The target is a bacteriocin from Clostridium.

Target sequence: MLVKFKNIGHSKKNFEKEIEEINYEKMLSCVTPYCCSSASSICFSFTNKEKTKGNVNANFHTIGYFEIVC

Starting nanobody, numbered sequentially and not by an antibody scheme: ELQLVESGGGLVQAGGSLTVSCAASGDTISIYNLGWSRQAPGKERELVAEIKVSGRIIYADTVKGRFTISRDNAKNTLYLQMNSLKPEDTAMYYCAAQNPRDFSGGPHWGQGTQVTVSG

Here is the predicted structure of the unmutated complex.
Amino acid sequence: MLVKFKNIGHSKKNFEKEIEEINYEKMLSCVTPYCCSSASSICFSFTNKEKTKGNVNANFHTIGYFEIVC
Amino acid sequence: ELQLVESGGGLVQAGGSLTVSCAASGDTISIYNLGWSRQAPGKERELVAEIKVSGRIIYADTVKGRFTISRDNAKNTLYLQMNSLKPEDTAMYYCAAQNPRDFSGGPHWGQGTQVTVSG
């Protein structure tokens, strides 16, 4: 599955990653190299019913976005 | 599904103490990262304290040493003990929860409880 990351962190980094499955560990490893803040505070939440779009959150607040391309 | 209700806010004199509580229902808090954020008039909401599923705790620098976050999984409740209160601590205090393992599991927010510190 291809995941597009948009506006990640303070520098608003855009990038894409190929991952085998959507889980916390895989998603965290994708964003960690591009975040200035501690990775221990990062979480993810879906924003649509199809579970194809979501937010990247730090300390409960949105710091970027993701989209799963199928 | 998870619902959060804050309580315990009020008016307190500078230098005083206050405890705010967040009662959760609909799911167990033991699987969530839990936190308190606050918002003063005209300011953005800011993190005050967070307790992770692992038990790790993070405090904002402005409250470190004065505030203590804790949880009671048996009562399904999150607490924030606030000591040595200052007028600049005046804000609406919000409870938050997010399940790091379930991308449909948050963030959940309560309605907030007002804390006013007069000085």

Every structure and every effect on binding described here is a computed prediction, not a measurement.

Problem: Phe103, in the binder's CDR3, rests against target Ile22, Tyr24, Met27, Phe44 and Phe46, and shares a backbone hydrogen bond with Phe46. What does changing Phe103 to Leu do?

Solution: It is predicted to weaken binding, so the starting design remains the parent, the best so far. No reliable pose emerges, but leucine probably covers this broad hydrophobic patch less well than a ring.

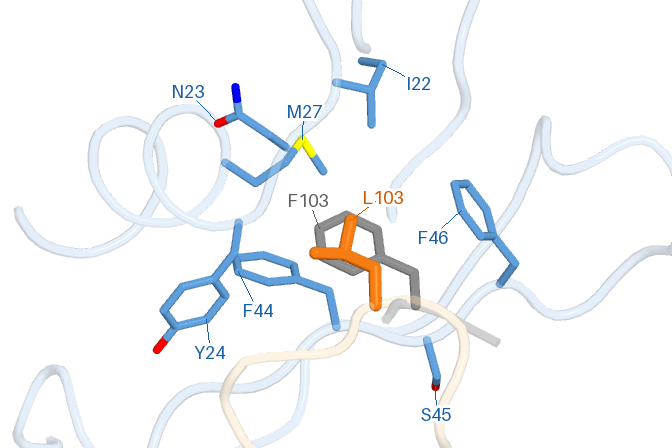
Phe103 to Leu near target Tyr24, Met27, Phe44 and Phe46, with the old side chain gray, the new one orange and the target blue. Throughout, dashed lines are the polar contacts of just the one model drawn; the discussion ignores those that don't recur across predictions.

Problem: Ala96 in CDR3 lies against target Phe60. How does Ala96 to Asn fare?

Solution: Predicted binding is greatly reduced, and the edit is dropped. The variant cannot be placed with confidence; a larger, polar amide may fit poorly where a methyl group meets an aromatic ring.

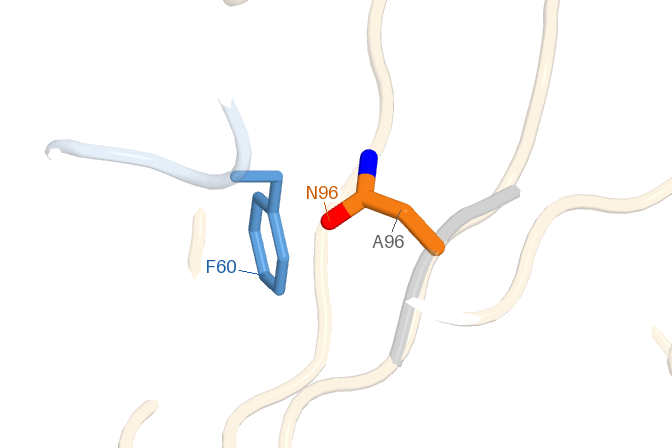
Ala96 to Asn, overlaid on the parent's pose beside target Phe60.

Problem: Asn33 in CDR1 also touches target Phe60. What follows from Asn33 to Leu?

Solution: This edit is predicted to strengthen binding and joins the parent. Leucine contacts target Ser41 as well as Phe60. Binder Glu50 gains a hydrogen bond to target Ser41 and binder Pro100 reaches target Cys43, while binder Leu47 leaves Phe60. A nonpolar side chain of similar size likely suits the ring better than an amide.

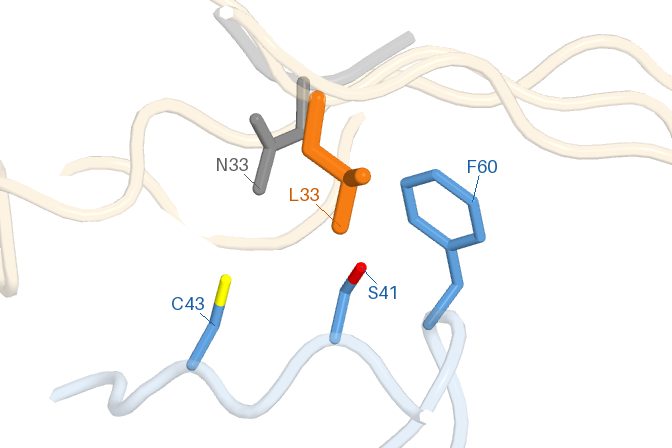
Asn33 to Leu beside target Ser41, Cys43 and Phe60.

Problem: With Leu33 in place, binder Phe103 still spans the same hydrophobic patch. What does Phe103 to Leu do in this parent?

Solution: It is computed to be strongly unfavorable, so Phe103 stays. Leucine keeps the backbone hydrogen bond and touches target Phe44 and Phe46, but loses Ile22, Tyr24 and Met27. Contacts elsewhere with target Cys43, Lys51 and His61 also go. Leucine appears too small to bridge the patch.

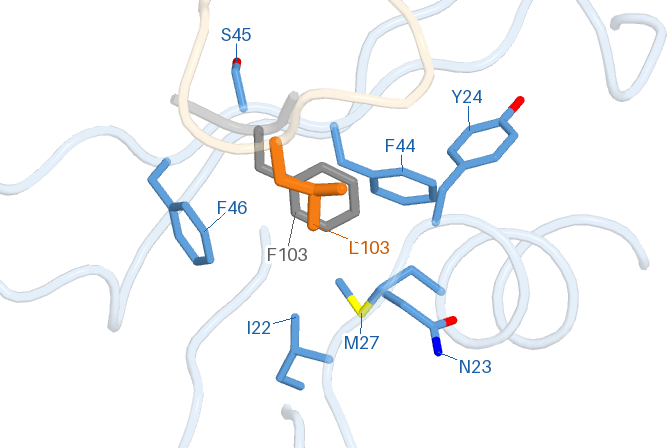
Phe103 to Leu among target Ile22, Tyr24, Met27, Phe44 and Phe46.

Problem: Lys52 in CDR2 only grazes target Ser40 and Ser41 in this parent. What is the effect of Lys52 to Ala?

Solution: Predicted binding is improved, and Ala52 is carried forward. Alanine hardly meets target Ser40, but binder Leu33 now reaches target Cys43, and binder Glu50 trades its contact with target Phe60 for a hydrogen bond to Asn59. Framework Arg45 and Trp109 lose target His61. Removing a long, little-used charged side chain may let its neighbors settle.

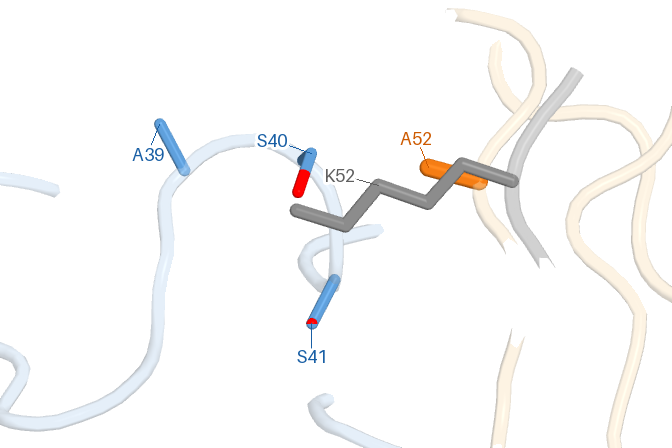
Lys52 to Ala beside target Ala39, Ser40 and Ser41.

Problem: Gln98 in CDR3 touches target Cys43 and forms hydrogen bonds with target Ser45 and Asn57. What comes of Gln98 to Gly?

Solution: This step is predicted to diminish binding sharply and is discarded. There is no dependable pose, but glycine has no side chain to make those bonds and may also loosen the loop.

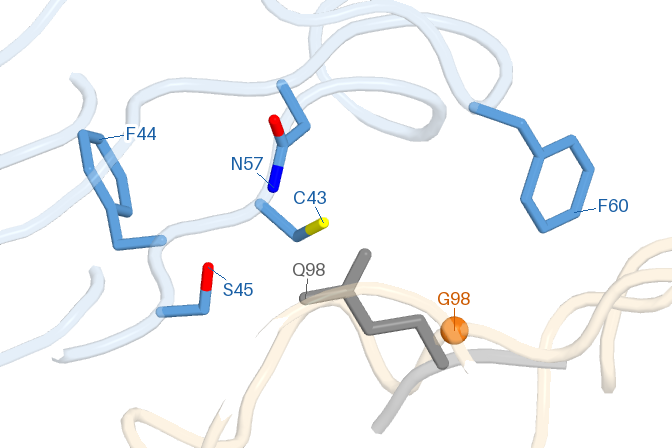
Gln98 to Gly near target Cys43, Ser45 and Asn57.

Problem: Binder Phe103 still contacts target Ile22, Tyr24, Met27, Phe44 and Phe46. How does Phe103 to Val compare with the parent?

Solution: Predicted binding is much reduced, and the parent stands. The pose is uncertain. Valine is shorter than leucine, and both results suggest that hydrophobicity without the ring's reach is insufficient here.

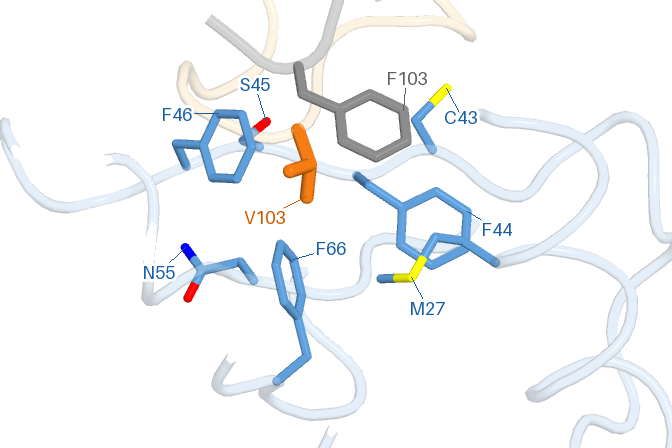
Phe103 to Val, overlaid on the parent's pose near target Met27, Phe44 and Phe46.

Problem: Pro100 in CDR3 sits against target Tyr24 and Cys43. What does Pro100 to Tyr bring?

Solution: The edit is computed to be unfavorable and is not kept. Tyrosine retains both contacts and adds target Ser40, with a hydrogen bond to its backbone, while binder Leu47 and Pro107 gain target Phe60. However, two hydrogen bonds disappear: binder Gln98 to target Ser45, and binder Ser104 to target Lys51. Proline's hold on the loop's shape may matter more than extra contact.

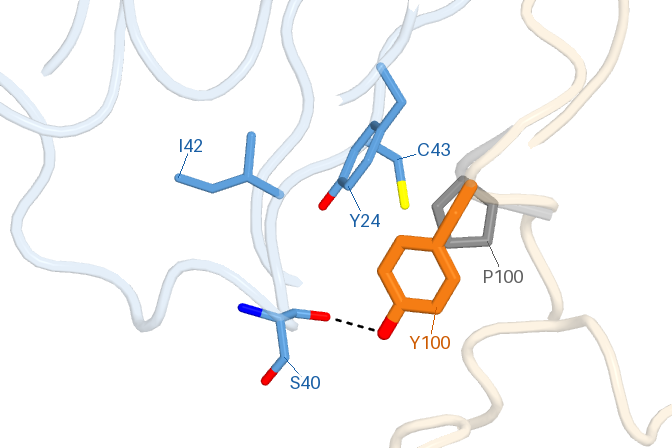
Pro100 to Tyr beside target Tyr24, Ser40 and Cys43.

Problem: Arg56 in CDR2 makes a hydrogen bond with target Ser38. Where does Arg56 to Asn lead?

Solution: Predicted binding is essentially unchanged, and the parent keeps arginine. Asparagine bonds to target Ser40 instead, so either the bonds are comparable or neither contributes much.

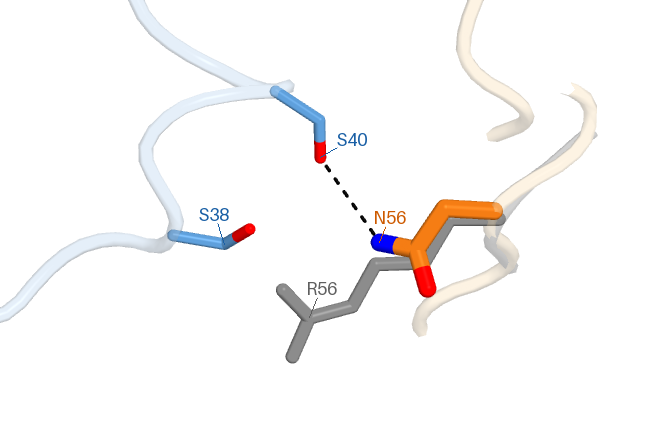
Arg56 to Asn near target Ser38 and Ser40.

Problem: Binder Gln98 engages target Cys43, Ser45 and Asn57. What happens with Gln98 to Ala?

Solution: Alanine is predicted to weaken binding greatly and is set aside, with no trustworthy pose. Since it is less flexible than glycine, the missing glutamine side chain is the likelier explanation for both results.

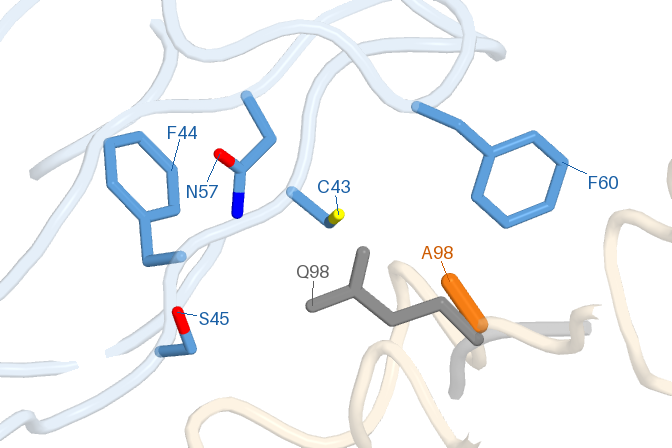
Gln98 to Ala near target Cys43, Ser45 and Asn57.

Problem: Binder Leu33 nestles against target Ser41, Cys43 and Phe60. How does Leu33 to Phe turn out?

Solution: Predicted binding is reduced, so leucine remains. The ring touches the same residues, and the binder gains contacts elsewhere with target Asn23, Ser40 and Phe60. Yet binder Pro100 loses target Cys43, and binder Ser104 its bond to target Lys51. The added bulk may nudge CDR3 out of place.

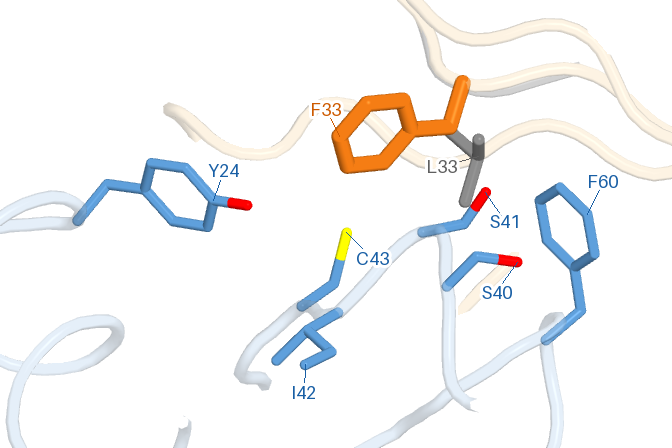
Leu33 to Phe beside target Ser41, Cys43 and Phe60.

Problem: Pro107 in CDR3 lightly brushes target Ser45, Asn57 and Phe60. What should one expect from Pro107 to Met?

Solution: This step is computed to be highly unfavorable and is rejected. The variant has no reliable pose, and proline's faint contacts do not explain the loss. Its rigid ring may support the loop's conformation.

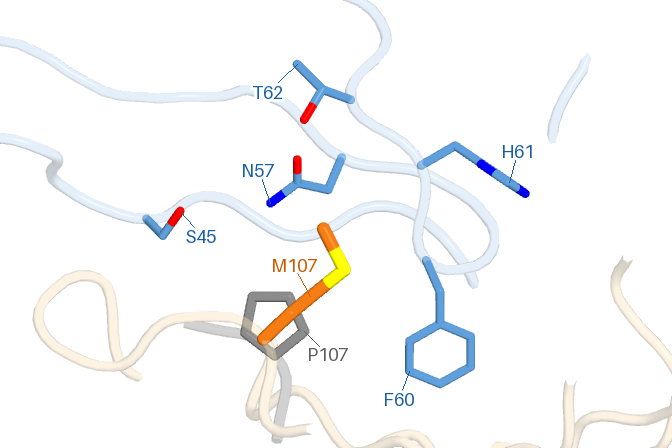
Pro107 to Met near target Ser45, Asn57 and Phe60.

Problem: Gly105 in CDR3 makes only glancing contact with target Phe44 and Ser45. What results from Gly105 to Arg?

Solution: Predicted binding stays about the same, and the parent is retained. Arginine is equally peripheral and perhaps points into solvent. The binder's hydrogen bonds to target Ser45 and Lys51 vanish here too, suggesting that their loss alone cannot explain other setbacks.

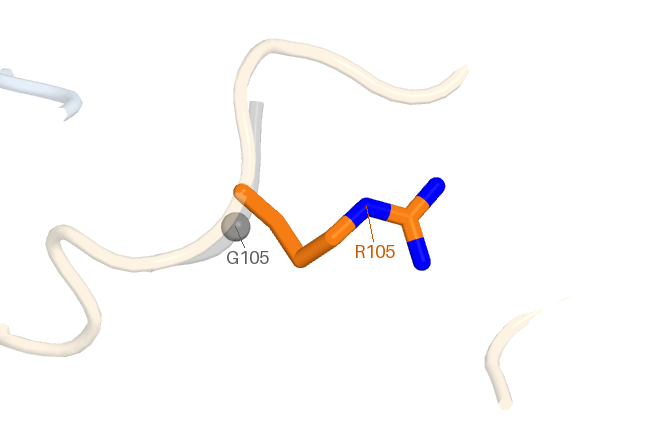
Gly105 to Arg, with no target residue close enough to draw.

Problem: Gly35 in CDR1 scarcely reaches target Phe60. What does Gly35 to Asn do?

Solution: It is predicted to diminish binding severely, so glycine stays. Asparagine does contact target Phe60, as does binder Pro107, but binder Leu33, Leu47 and Gln98 lose target Cys43, Asn59 and Asn57, respectively. The new amide probably crowds this closely fitted region.

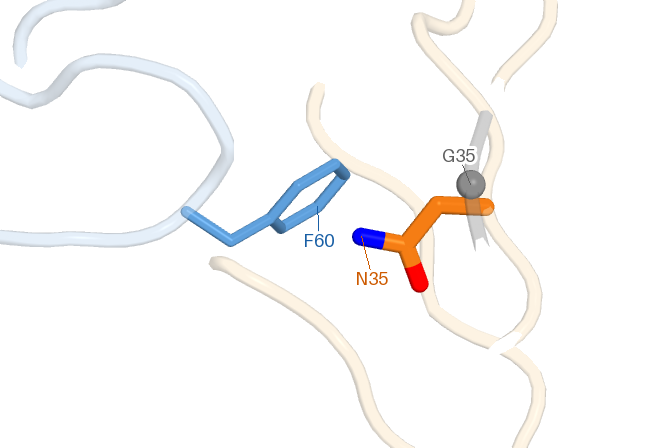
Gly35 to Asn beside target Phe60.

Problem: Binder Arg56 still bonds to target Ser38. How does Arg56 to Ser fare?

Solution: The edit is computed to be roughly neutral and is not adopted. Serine makes no lasting target contact, which suggests that a hydrogen bond from this position is dispensable.

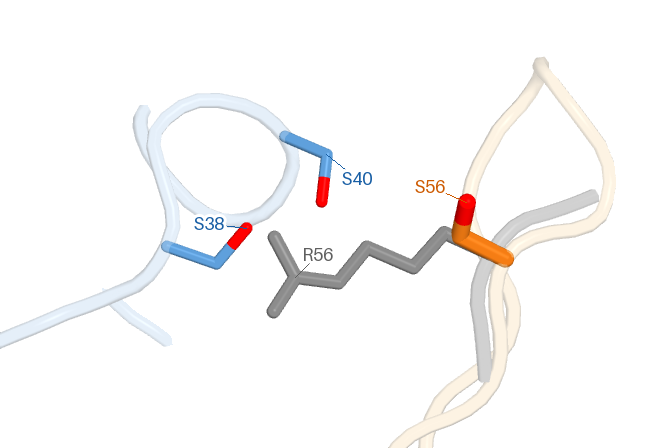
Arg56 to Ser near target Ser38 and Ser40.

Problem: Binder Pro100 contacts target Tyr24 and Cys43. What about Pro100 to Val?

Solution: Valine is predicted to weaken binding, leaving the parent as it is. It keeps target Tyr24 but misses Cys43, and the binder's bonds to target Ser45 and Lys51 are lost. Although close to proline in size, it presumably cannot constrain the backbone in the same way.

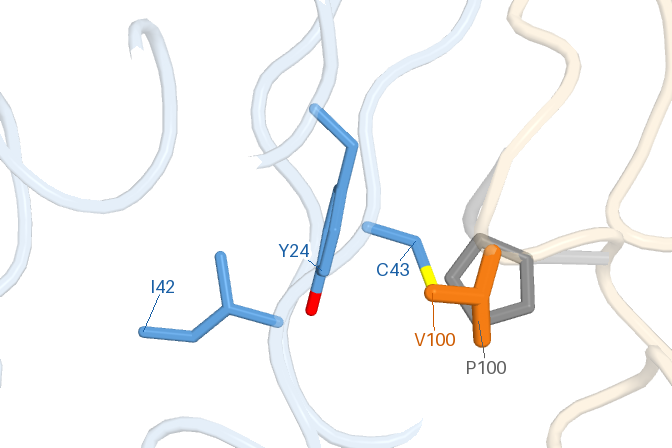
Pro100 to Val beside target Tyr24, Ile42 and Cys43.

Problem: Binder Leu33 lies among target Ser41, Cys43 and Phe60. What is the effect of Leu33 to Lys?

Solution: Predicted binding is sharply reduced, and the edit is dropped. Lysine touches target Phe60 and bonds to the backbone of Ser41, but leaves Cys43, while binder Gln98 loses its bond to target Ser45. The new bond probably cannot repay the cost of partly burying a charge.

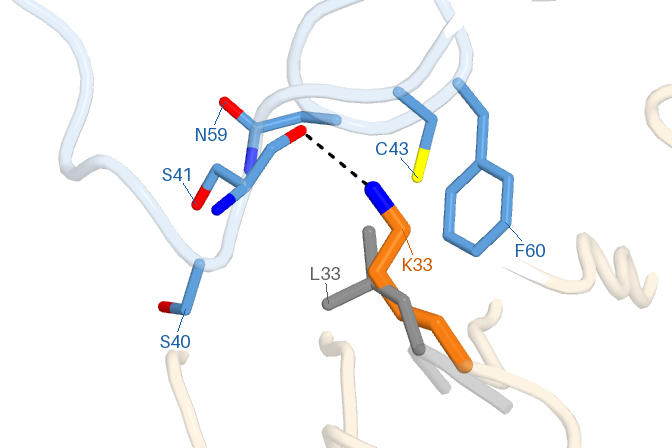
Leu33 to Lys beside target Ser41, Cys43 and Phe60.

Problem: Given binder Pro100's contacts with target Tyr24 and Cys43, what follows from Pro100 to Leu?

Solution: Leucine is computed to be very unfavorable, so proline remains. Both contacts survive, and binder Glu50 and Pro107 gain target Phe60, while the bonds to target Ser45 and Lys51 go. These changes do not explain so large a loss; altered loop geometry is again plausible.

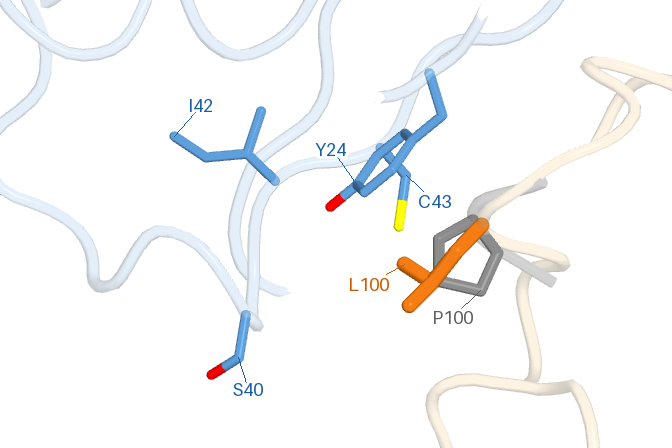
Pro100 to Leu beside target Tyr24, Ser40 and Cys43.

Problem: Asp102 in CDR3 just skims target Phe44. How does Asp102 to Tyr compare with the parent?

Solution: This step is predicted to diminish binding and is not kept. Tyrosine engages target Phe44 no more than aspartate does. Binder Pro107 gains target Phe60, and the bonds to target Ser45 and Lys51 disappear, but the contacts give no clear cause.

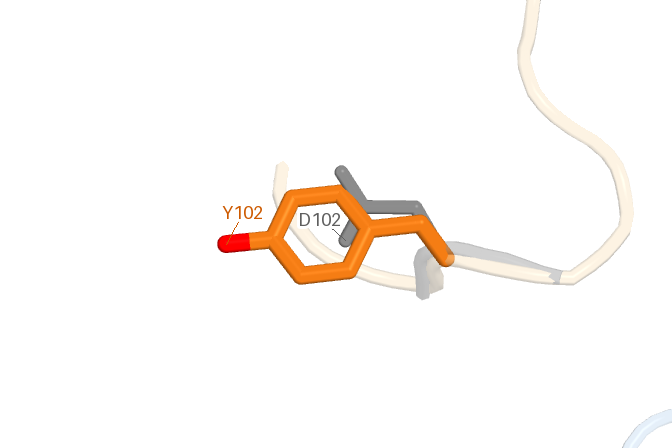
Asp102 to Tyr, with no target residue near enough to show.

The best design carries Asn33 to Leu and Lys52 to Ala. Its interface is confidently modelled, and its predicted binding is greatly improved over the start.

Final sequence: ELQLVESGGGLVQAGGSLTVSCAASGDTISIYLLGWSRQAPGKERELVAEIAVSGRIIYADTVKGRFTISRDNAKNTLYLQMNSLKPEDTAMYYCAAQNPRDFSGGPHWGQGTQVTVSG

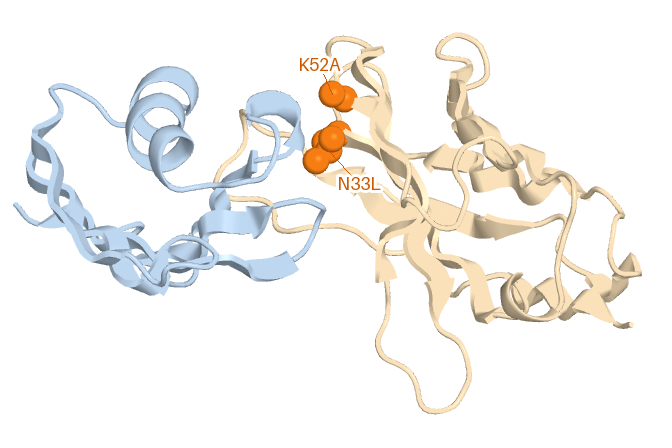
The final complex, with the target pale blue, the binder pale orange, and the side chains of binder Leu33 and Ala52 as orange spheres.

The predictions favor a binder that covers two hydrophobic areas. The patch of target Ile22, Tyr24, Met27, Phe44 and Phe46 prefers the ring of binder Phe103 to smaller aliphatic groups. Around target Cys43 and Phe60, the favored arrangement is a medium, nonpolar Leu33 with small Ala96 and Gly35, alongside framework Trp109.

Among polar binder residues, the predictions favor keeping Gln98, whose amide reaches target Ser45 and Asn57. Binder Glu50 bonds to target Ser41 and Asn59, and binder Arg101 forms a salt bridge with target Glu25, though no edit tests either. Alanine is preferred to lysine at binder position 52, while positions 56 and 105 tolerate the replacements tried.

The models argue against putting amides, charge or extra bulk at binder position 33, an amide at 35 or 96, or a shorter side chain at 98 or 103. They also favor leaving binder Pro100 and Pro107 intact, probably because these shape CDR3 to fit the target.